The target is a DUF1311 domain-containing protein from Enterobacter.

Target sequence: MKVIYQKIYTIIESRNVPDVAKNFELAQKSWLVSRENWCDVQGFMIGSPMYSVFRMDMNISRVDDLNDLLDQIQN

Starting nanobody binder, numbered sequentially along the chain: QVQLVESGGGLVQAEGSLRLSCLVSGDDISDSLVGWYRQAPGKQREFVARIFVIGFTQYADSVRGRFTISKDNSKKTLYLQMGSLQPEDTAVYYCRLTSSNYYWGQGTQVTVSS

Modelled complex:
């Protein structure tokens, strides 16, 4: 996640669009909060041992979304 | 009004160390991307290091392993610890805050003598 995130930011910076750069950061910050809150709900309602599985599934999905964005803007 | 004031530059011998500081007023550095850039004489301004809002750090390849970026949110201060300095590191160093705009400091001179 870190390397993909850094690569996307570098492209955004090269386009000199600071409001887009700010929104990119805010989007990821909000996603991290949403991930934690959602995993808490699932862990309580389904079972604590599943907590790490839910977190990993969300992380994999987010990495895919970030890679898709990177692929679309690199060219 | 967002203001950034760099300090800690100066003349230093090769292999020496310096610590740069950037005091930020008028914005909250805990919620903004902050970083360092530098401009050597006759060259374009280049990226040195940054801290993302989500806590990731990033370094230019030329300084990775020698420089360390950090911040103290309670003091509203961004830092750059520079080690193993070389004459090629001679530049004016600028801090930057990214918000609705890019906000720059006035710069601090770092001169590394051989």
């Amino acid at each position: 996640m870190k390397v993909i995130y850094q690569k996307i930011y570098t492209i955004i910076e090269s386009r000199n669009v600071p409001d887009v750069a700010k929104n990119f950061e805010l989007a990821q910050k909000s996603w991290l909060v949403s991930r934690e809150n959602w995993c808490d709900v699932q862990g309580f309602m389904i079972g604590s041992p599943m907590y790490s599985v839910f977190r990993m599934d969300m992380n994999i999905s987010r990495v895919d979304d970030l890679n898709d964005l990177l692929d679309q803007i690199q060219n | 009004q967002v203001q950034l004031v760099e300090s800690g530059g100066g003349l230093v011998q090769a292999e020496g160390s310096l610590r740069l500081s950037c005091l930020v007023s008028g914005d909250d550095i805990s919620d903004s991307l902050v970083g360092w850039y530098r401009q050597a004489p006759g060259k374009q301004r280049e990226f040195v290091a940054r801290i993302f809002v989500i806590g990731f750090t990033q370094y230019a390849d030329s300084v990775r392993g020698r420089f360390t970026i950090s911040k103290d949110n309670s003091k509203k201060t961004l830092y750059l610890q520079m080690g193993s300095l070389q004459p090629e590191d001679t530049a004016v160093y600028y801090c930057r805050l990214t918000s609705s705009n890019y906000y720059w400091g006035q710069g601090t001179q770092v001169t590394v003598s051989s």

All structures and outcomes here come from computation, and none from experiment.

The first variant of the binder is D31T/S32I/T98I. D31 forms a salt bridge with target K29, S32 has no steady partner, and T98 grazes target Y9, P18 and A21. These substitutions are predicted to render the binder less potent, so the starting sequence remains the working design. No reliable pose emerges, and the loss of the charge pair is one possible cause.

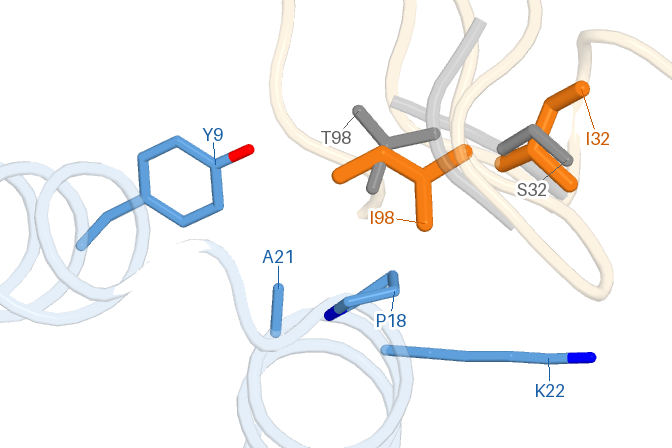
T98I and S32I near target Y9, P18, A21 and K22, with old side chains gray, new ones orange and target residues blue. Dashes in these pictures mark polar contacts in a single prediction; only those that persist from model to model count as bonds in the text.

I54V/Q58E alters CDR2, where I54 packs against target Y5, Q28, K29 and L32, and Q58 against target Q6. Versus the working design, it is predicted to bind far worse, and its placement is uncertain. Valine removes a carbon and glutamate adds a charge, and either could contribute.

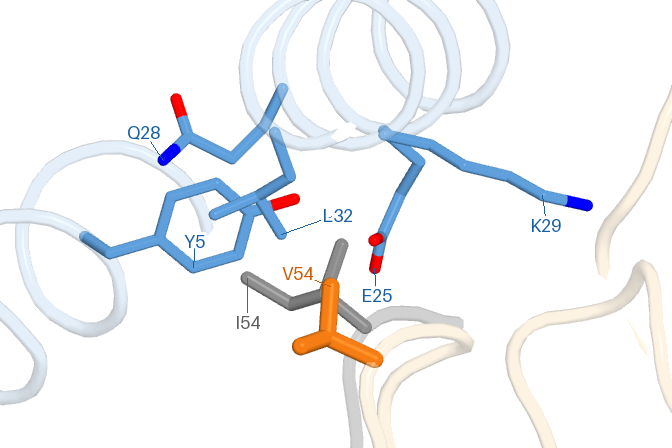
I54V overlaid on the earlier pose, with target Y5, E25, Q28, K29 and L32.

F56L replaces a CDR2 ring that lies against target K2 and Y5. In the model it behaves as a binder roughly equivalent to the working design, and it is not kept. Leucine holds target K2 and trades Y5 for Q6, suggesting that an aliphatic side chain can also serve here.

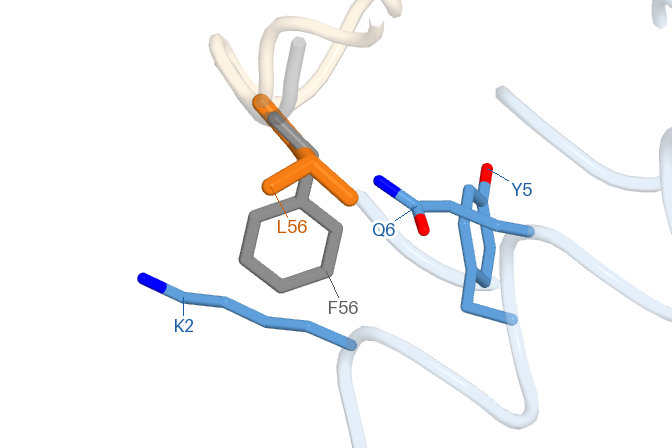
F56L beside target K2, Y5 and Q6.

I54G/S100L/Y102A changes I54 along with two CDR3 residues: S100, which brushes target P18 and D19, and Y102, which rests on target N16 and P18. Predicted binding drops sharply, with no dependable pose. Stripping two large side chains probably removes packing at separate parts of the interface.

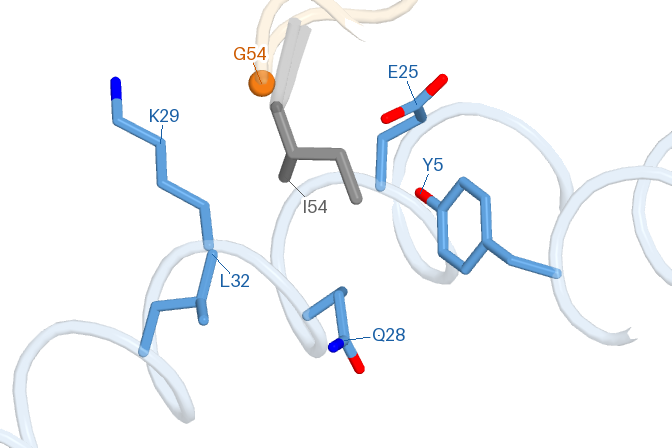
I54G overlaid on the earlier pose, with target Y5, E25, Q28, K29 and L32.

Next is R50Y/F52H/Y102L. In CDR2, R50 lies against target Y9 and forms a salt bridge with target E13, while F52 contacts target Y5, Q6, Y9 and E25. The change is predicted to reduce affinity greatly, and the complex is poorly defined. Losing a charge, making position 52 more polar and removing the ring at 102 may all matter.

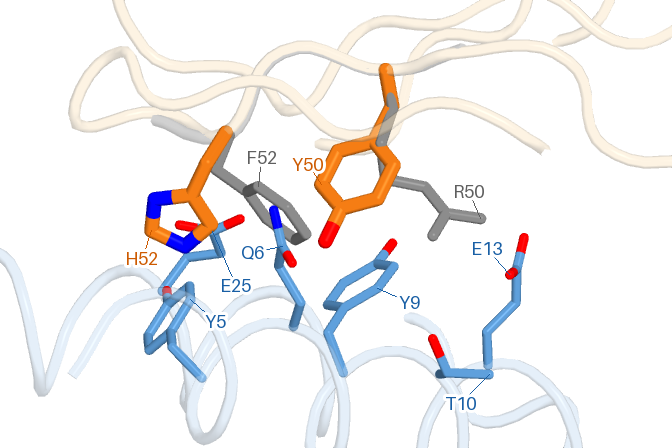
F52H and R50Y overlaid on the earlier pose, with target Y5, Q6, Y9, T10, E13 and E25.

R96G removes the CDR3 arginine that makes a second salt bridge to target E13. It is predicted to render the binder far less potent, leaving no credible pose. This single substitution isolates R96 as important, most likely for its charge pairing, although glycine may also loosen the loop.

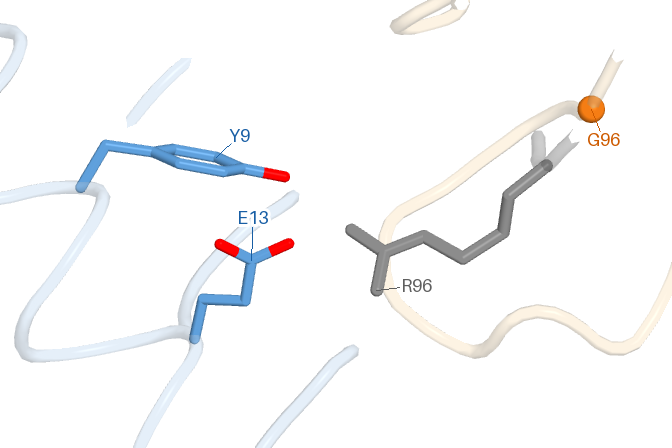
R96G with target Y9 and E13.

F56W/S100G changes the ring against target K2 and Y5 and the serine near target P18 and D19. It is predicted to bind better and becomes the working design. W56 keeps both partners and reaches target M1, G100 lightly touches target P18, D19 and K22, and binder I54 loses target Y5. The broader ring plausibly covers more of the target's N-terminus, but the glycine may share the credit.

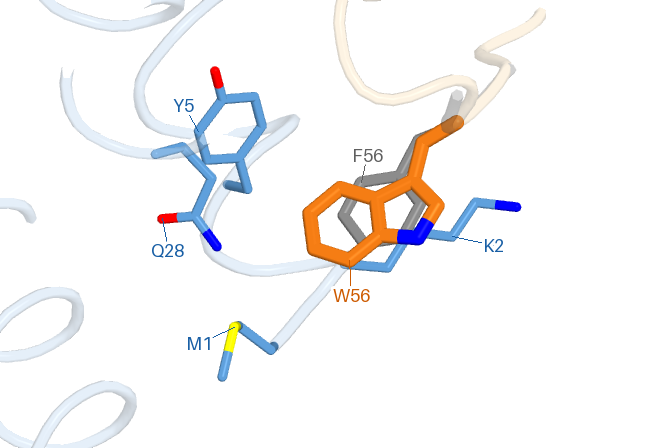
F56W with target M1, K2, Y5 and Q28.

F52W/I54V/G100N alters the ring on target Y5, Q6, Y9 and E25, the isoleucine on target Q28, K29 and L32, and the lightly engaged glycine. It behaves in the model as a compromised binder. All three positions keep their partners, and new contacts form elsewhere with target K22, L26 and K29. However, the binder's framework residue Y37 loses its hydrogen bond and packing with target E13, and binder R50 leaves target Y9. The larger ring may shift the binder away from these anchors.

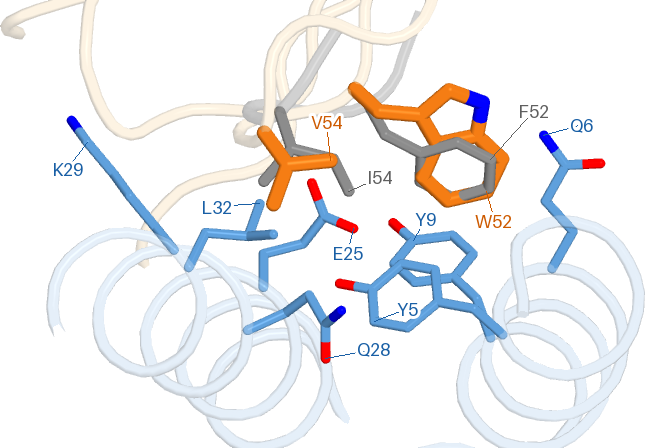
F52W and I54V with target Y5, Q6, Y9, E25, Q28, K29 and L32.

R50Y/Q58T replaces the arginine on target Y9 and E13 and the glutamine on target Q6. Predicted binding drops. Y50 still meets target Y9 but offers E13 a hydrogen bond in place of a salt bridge, and T58 hardly reaches target Q6. The backbone hydrogen bond of binder T57 also moves from target Q6 to K2. A neutral donor and a shorter side chain seem to be weaker stand-ins.

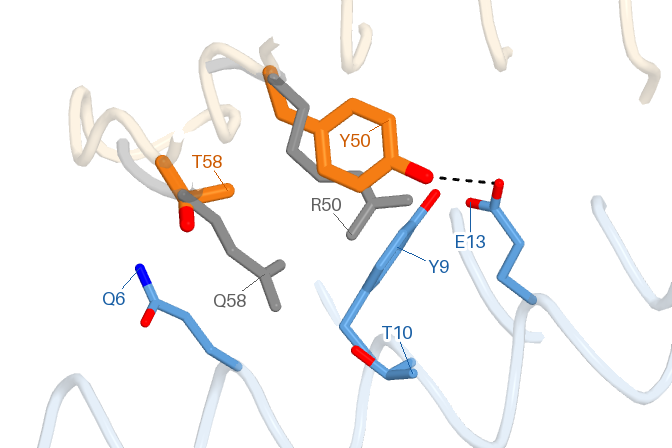
R50Y and Q58T with target Q6, Y9, T10 and E13.

R50K/I54V/S99E changes R50 and I54 again, together with CDR3 residue S99, which skims target K22. It is expected to be strongly affinity-reducing, and no clear pose forms. Lysine keeps the charge but lacks arginine's flat, multi-donor head, which may matter at target E13, though the other substitutions cloud the comparison.

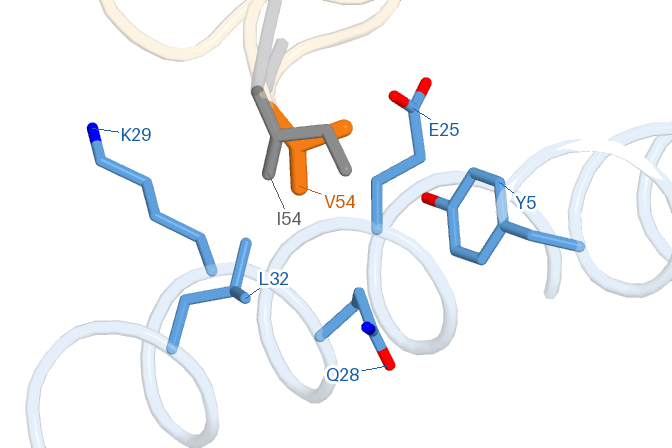
I54V with target Y5, E25, Q28, K29 and L32.

Q58N/Y102I shortens the side chain on target Q6 and removes the ring on target N16 and P18. It is predicted to render the binder much less potent, without a trustworthy pose. Asparagine may fall short of its partner, and isoleucine lacks the flat face that typically suits packing against proline.

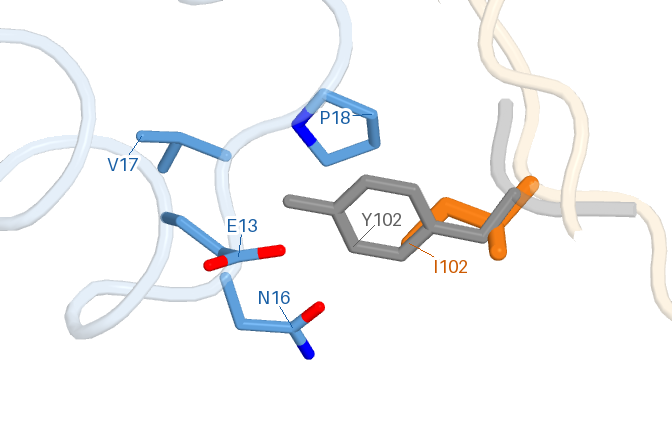
Y102I with target E13, N16, V17 and P18.

In L33M/I54T/G100Y, the CDR1 leucine being replaced touches target Y9 and E25, I54 touches target Q28, K29 and L32, and G100 makes only glancing contact. Versus the working design, the variant is predicted to bind far worse. M33 keeps its partners, Y100 settles against target D19 and K22, and CDR1 gains hydrogen bonds to target K22. Meanwhile T54 loses target K29, and binder Y37 stops packing against target E13. A polar residue beside target L32 may be costly, but the contacts hardly explain so large a decline.

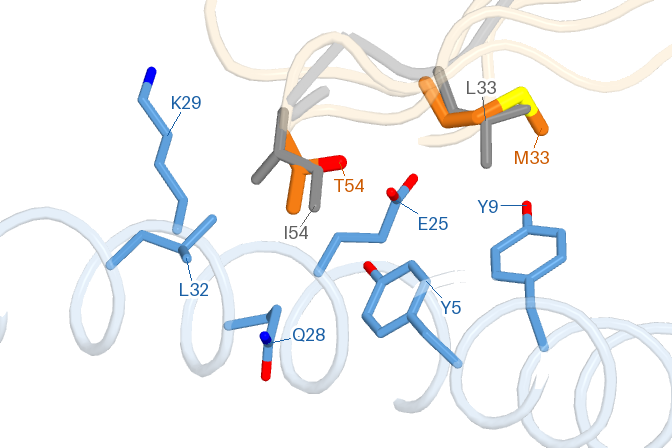
I54T and L33M with target Y5, Y9, E25, Q28, K29 and L32.

F52N/W56D/G100K replaces the two CDR2 rings that flank target Y5, along with the glycine near target K22. The model treats it as a severely compromised binder and cannot place it with confidence. Small polar side chains probably fail to cover the helix face that the rings bury.

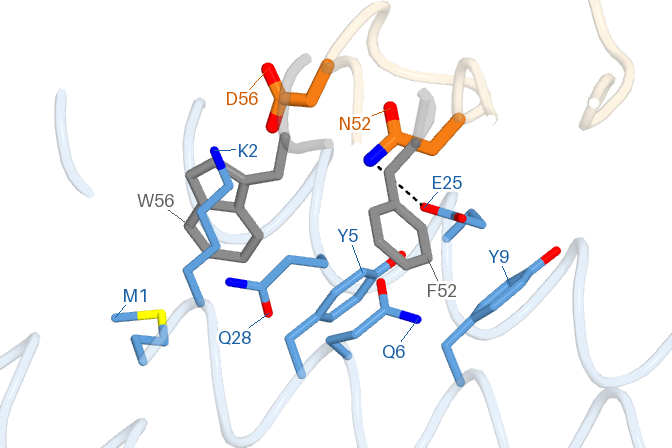
F52N and W56D with target M1, K2, Y5, Q6, Y9, E25 and Q28.

L33Y/T57N changes the leucine on target Y9 and E25 and the threonine whose backbone bonds to target Q6. Predicted binding falls. N57 preserves that bond, while Y33 keeps target E25 but exchanges Y9 for K22. The ring may be too bulky to sit beside target Y9, although its effect is not isolated.

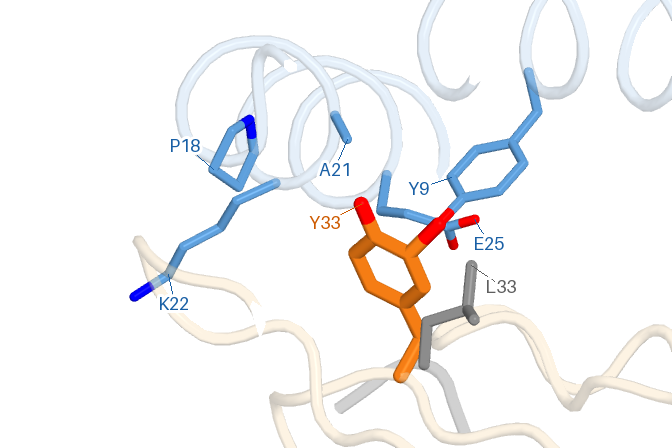
L33Y with target Y9, P18, A21, K22 and E25.

S99Y enlarges the serine at the edge of target K22. The change is predicted to be about affinity-neutral and is not kept. Tyrosine does pack against the lysine, but covering a flexible surface side chain probably earns little.

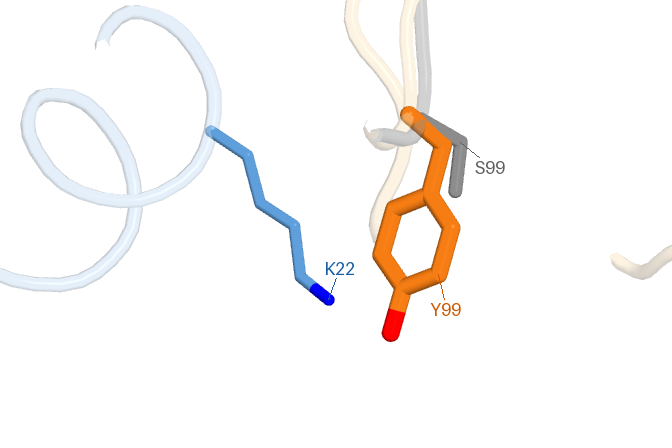
S99Y beside target K22.

In V53I/T98D/Y102R, the CDR2 valine packs against target E25 and bonds to it through the backbone, T98 grazes target Y9 and A21, and Y102 rests on target N16 and P18. These substitutions are predicted to render the binder far less potent, with no settled pose. Two new charges facing a largely nonpolar patch could be responsible, as could crowding at 53.

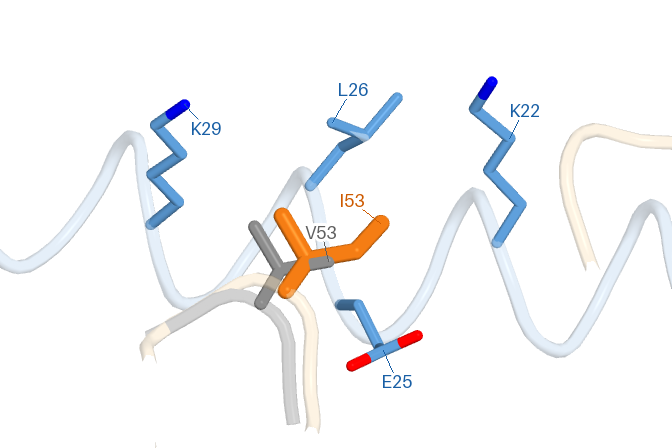
V53I with target K22, E25, L26 and K29.

W56F/Q58E restores the original ring in place of the tryptophan on target M1, K2 and Y5, and charges the residue on target Q6. It is predicted to bind far worse than the working design, and its pose is unresolved. Since the starting design accommodates F56, suspicion falls on glutamate, which cannot donate hydrogen bonds as glutamine does. Both variants carrying Q58E fare badly, though neither tests it alone.

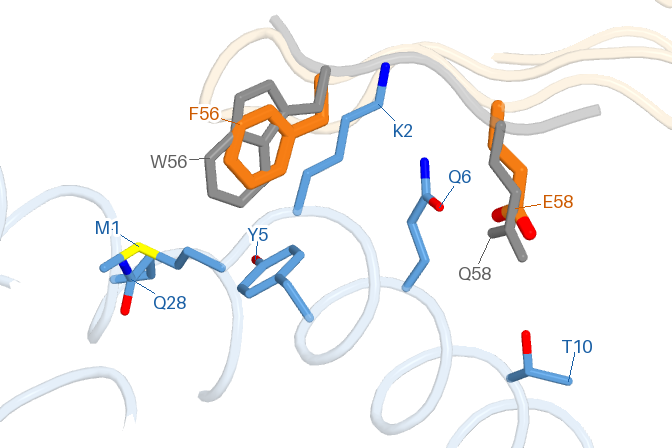
W56F and Q58E with target M1, K2, Y5, Q6, T10 and Q28.

T98S/N101F/Y102W reworks CDR3, where T98 lightly touches target Y9 and A21, N101 skims target P18, and Y102 packs against target N16 and P18. It behaves in the model as an improved binder and becomes the working design. S98 and F101 remain marginal, W102 packs against target P18, and binder T57 gains a backbone hydrogen bond to target K2. A broad ring may suit the proline, but the contacts do not single out any one substitution.

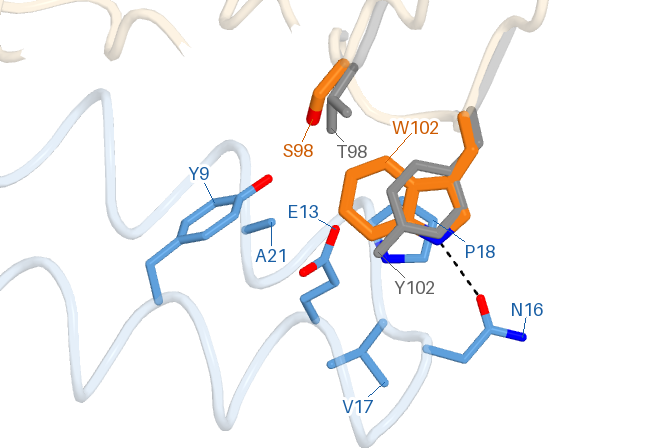
Y102W and T98S with target Y9, E13, N16, V17, P18 and A21.

L33G removes the CDR1 side chain that now packs against target Y9. Predicted binding rises, and the substitution is kept. G33 makes only faint contact with target E25, so direct contacts do not explain the gain. Removing the leucine may let neighbouring residues settle closer, consistent with the poorer predictions for variants carrying methionine or tyrosine here.

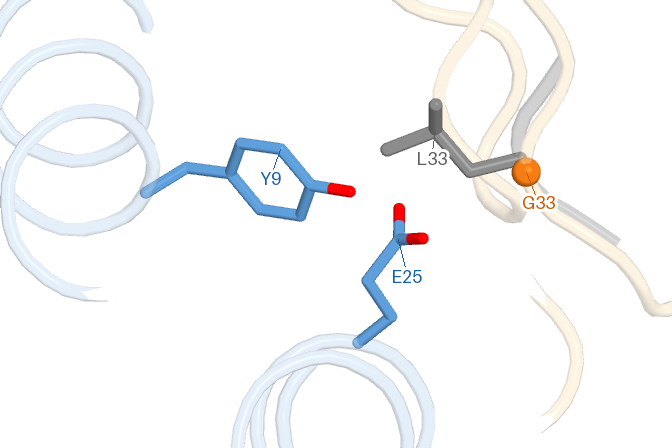
L33G with target Y9 and E25.

The best design overall carries L33G/F56W/T98S/S100G/N101F/Y102W. It is predicted to bind far better than the start, with moderate confidence in its modelled interface.

Final sequence: QVQLVESGGGLVQAEGSLRLSCLVSGDDISDSGVGWYRQAPGKQREFVARIFVIGWTQYADSVRGRFTISKDNSKKTLYLQMGSLQPEDTAVYYCRLSSGFWYWGQGTQVTVSS

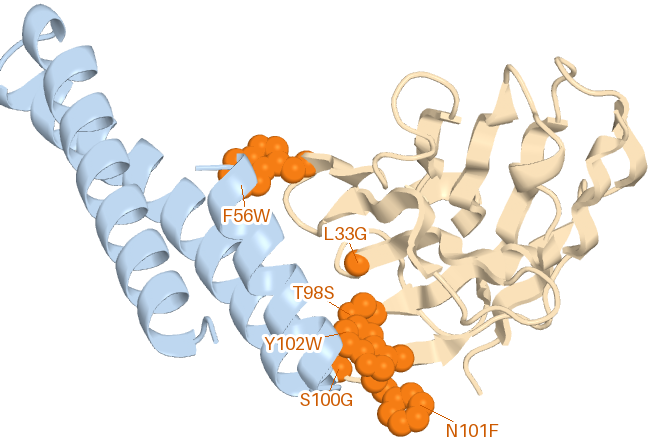
The whole final complex, with the target pale blue, the binder pale orange and side chains that differ from the start as orange spheres.

For this target, the predictions favor a binder that surrounds target E13 with arginines at 50 and 96 and a hydrogen bond from Y37. Both arginines also engage target Y9 in the final model. In CDR2, they favor phenylalanine at 52 across target Y5, Q6, Y9 and E25, isoleucine at 54 against target Q28, K29 and L32, and a large hydrophobic residue at 56, where tryptophan covers target M1, K2 and Y5. Binder Q58 on target Q6, the backbone bonds of binder V53 and T57, and the salt bridge from binder D31 to target K29 all persist.

In CDR3, the predictions favor an aromatic residue at 102, where the final tryptophan packs against target P18 and A21 and hydrogen-bonds to target N16. Glycine is favored at 33, while added bulk near target K22 shows no benefit. The changes to avoid are removing either arginine, placing small polar residues at 52, 54 or 56, shortening or charging position 58, and giving up the ring at 102. Of these warnings, only the one for R96 rests on a single substitution, and the others are inferred from variants with several changes.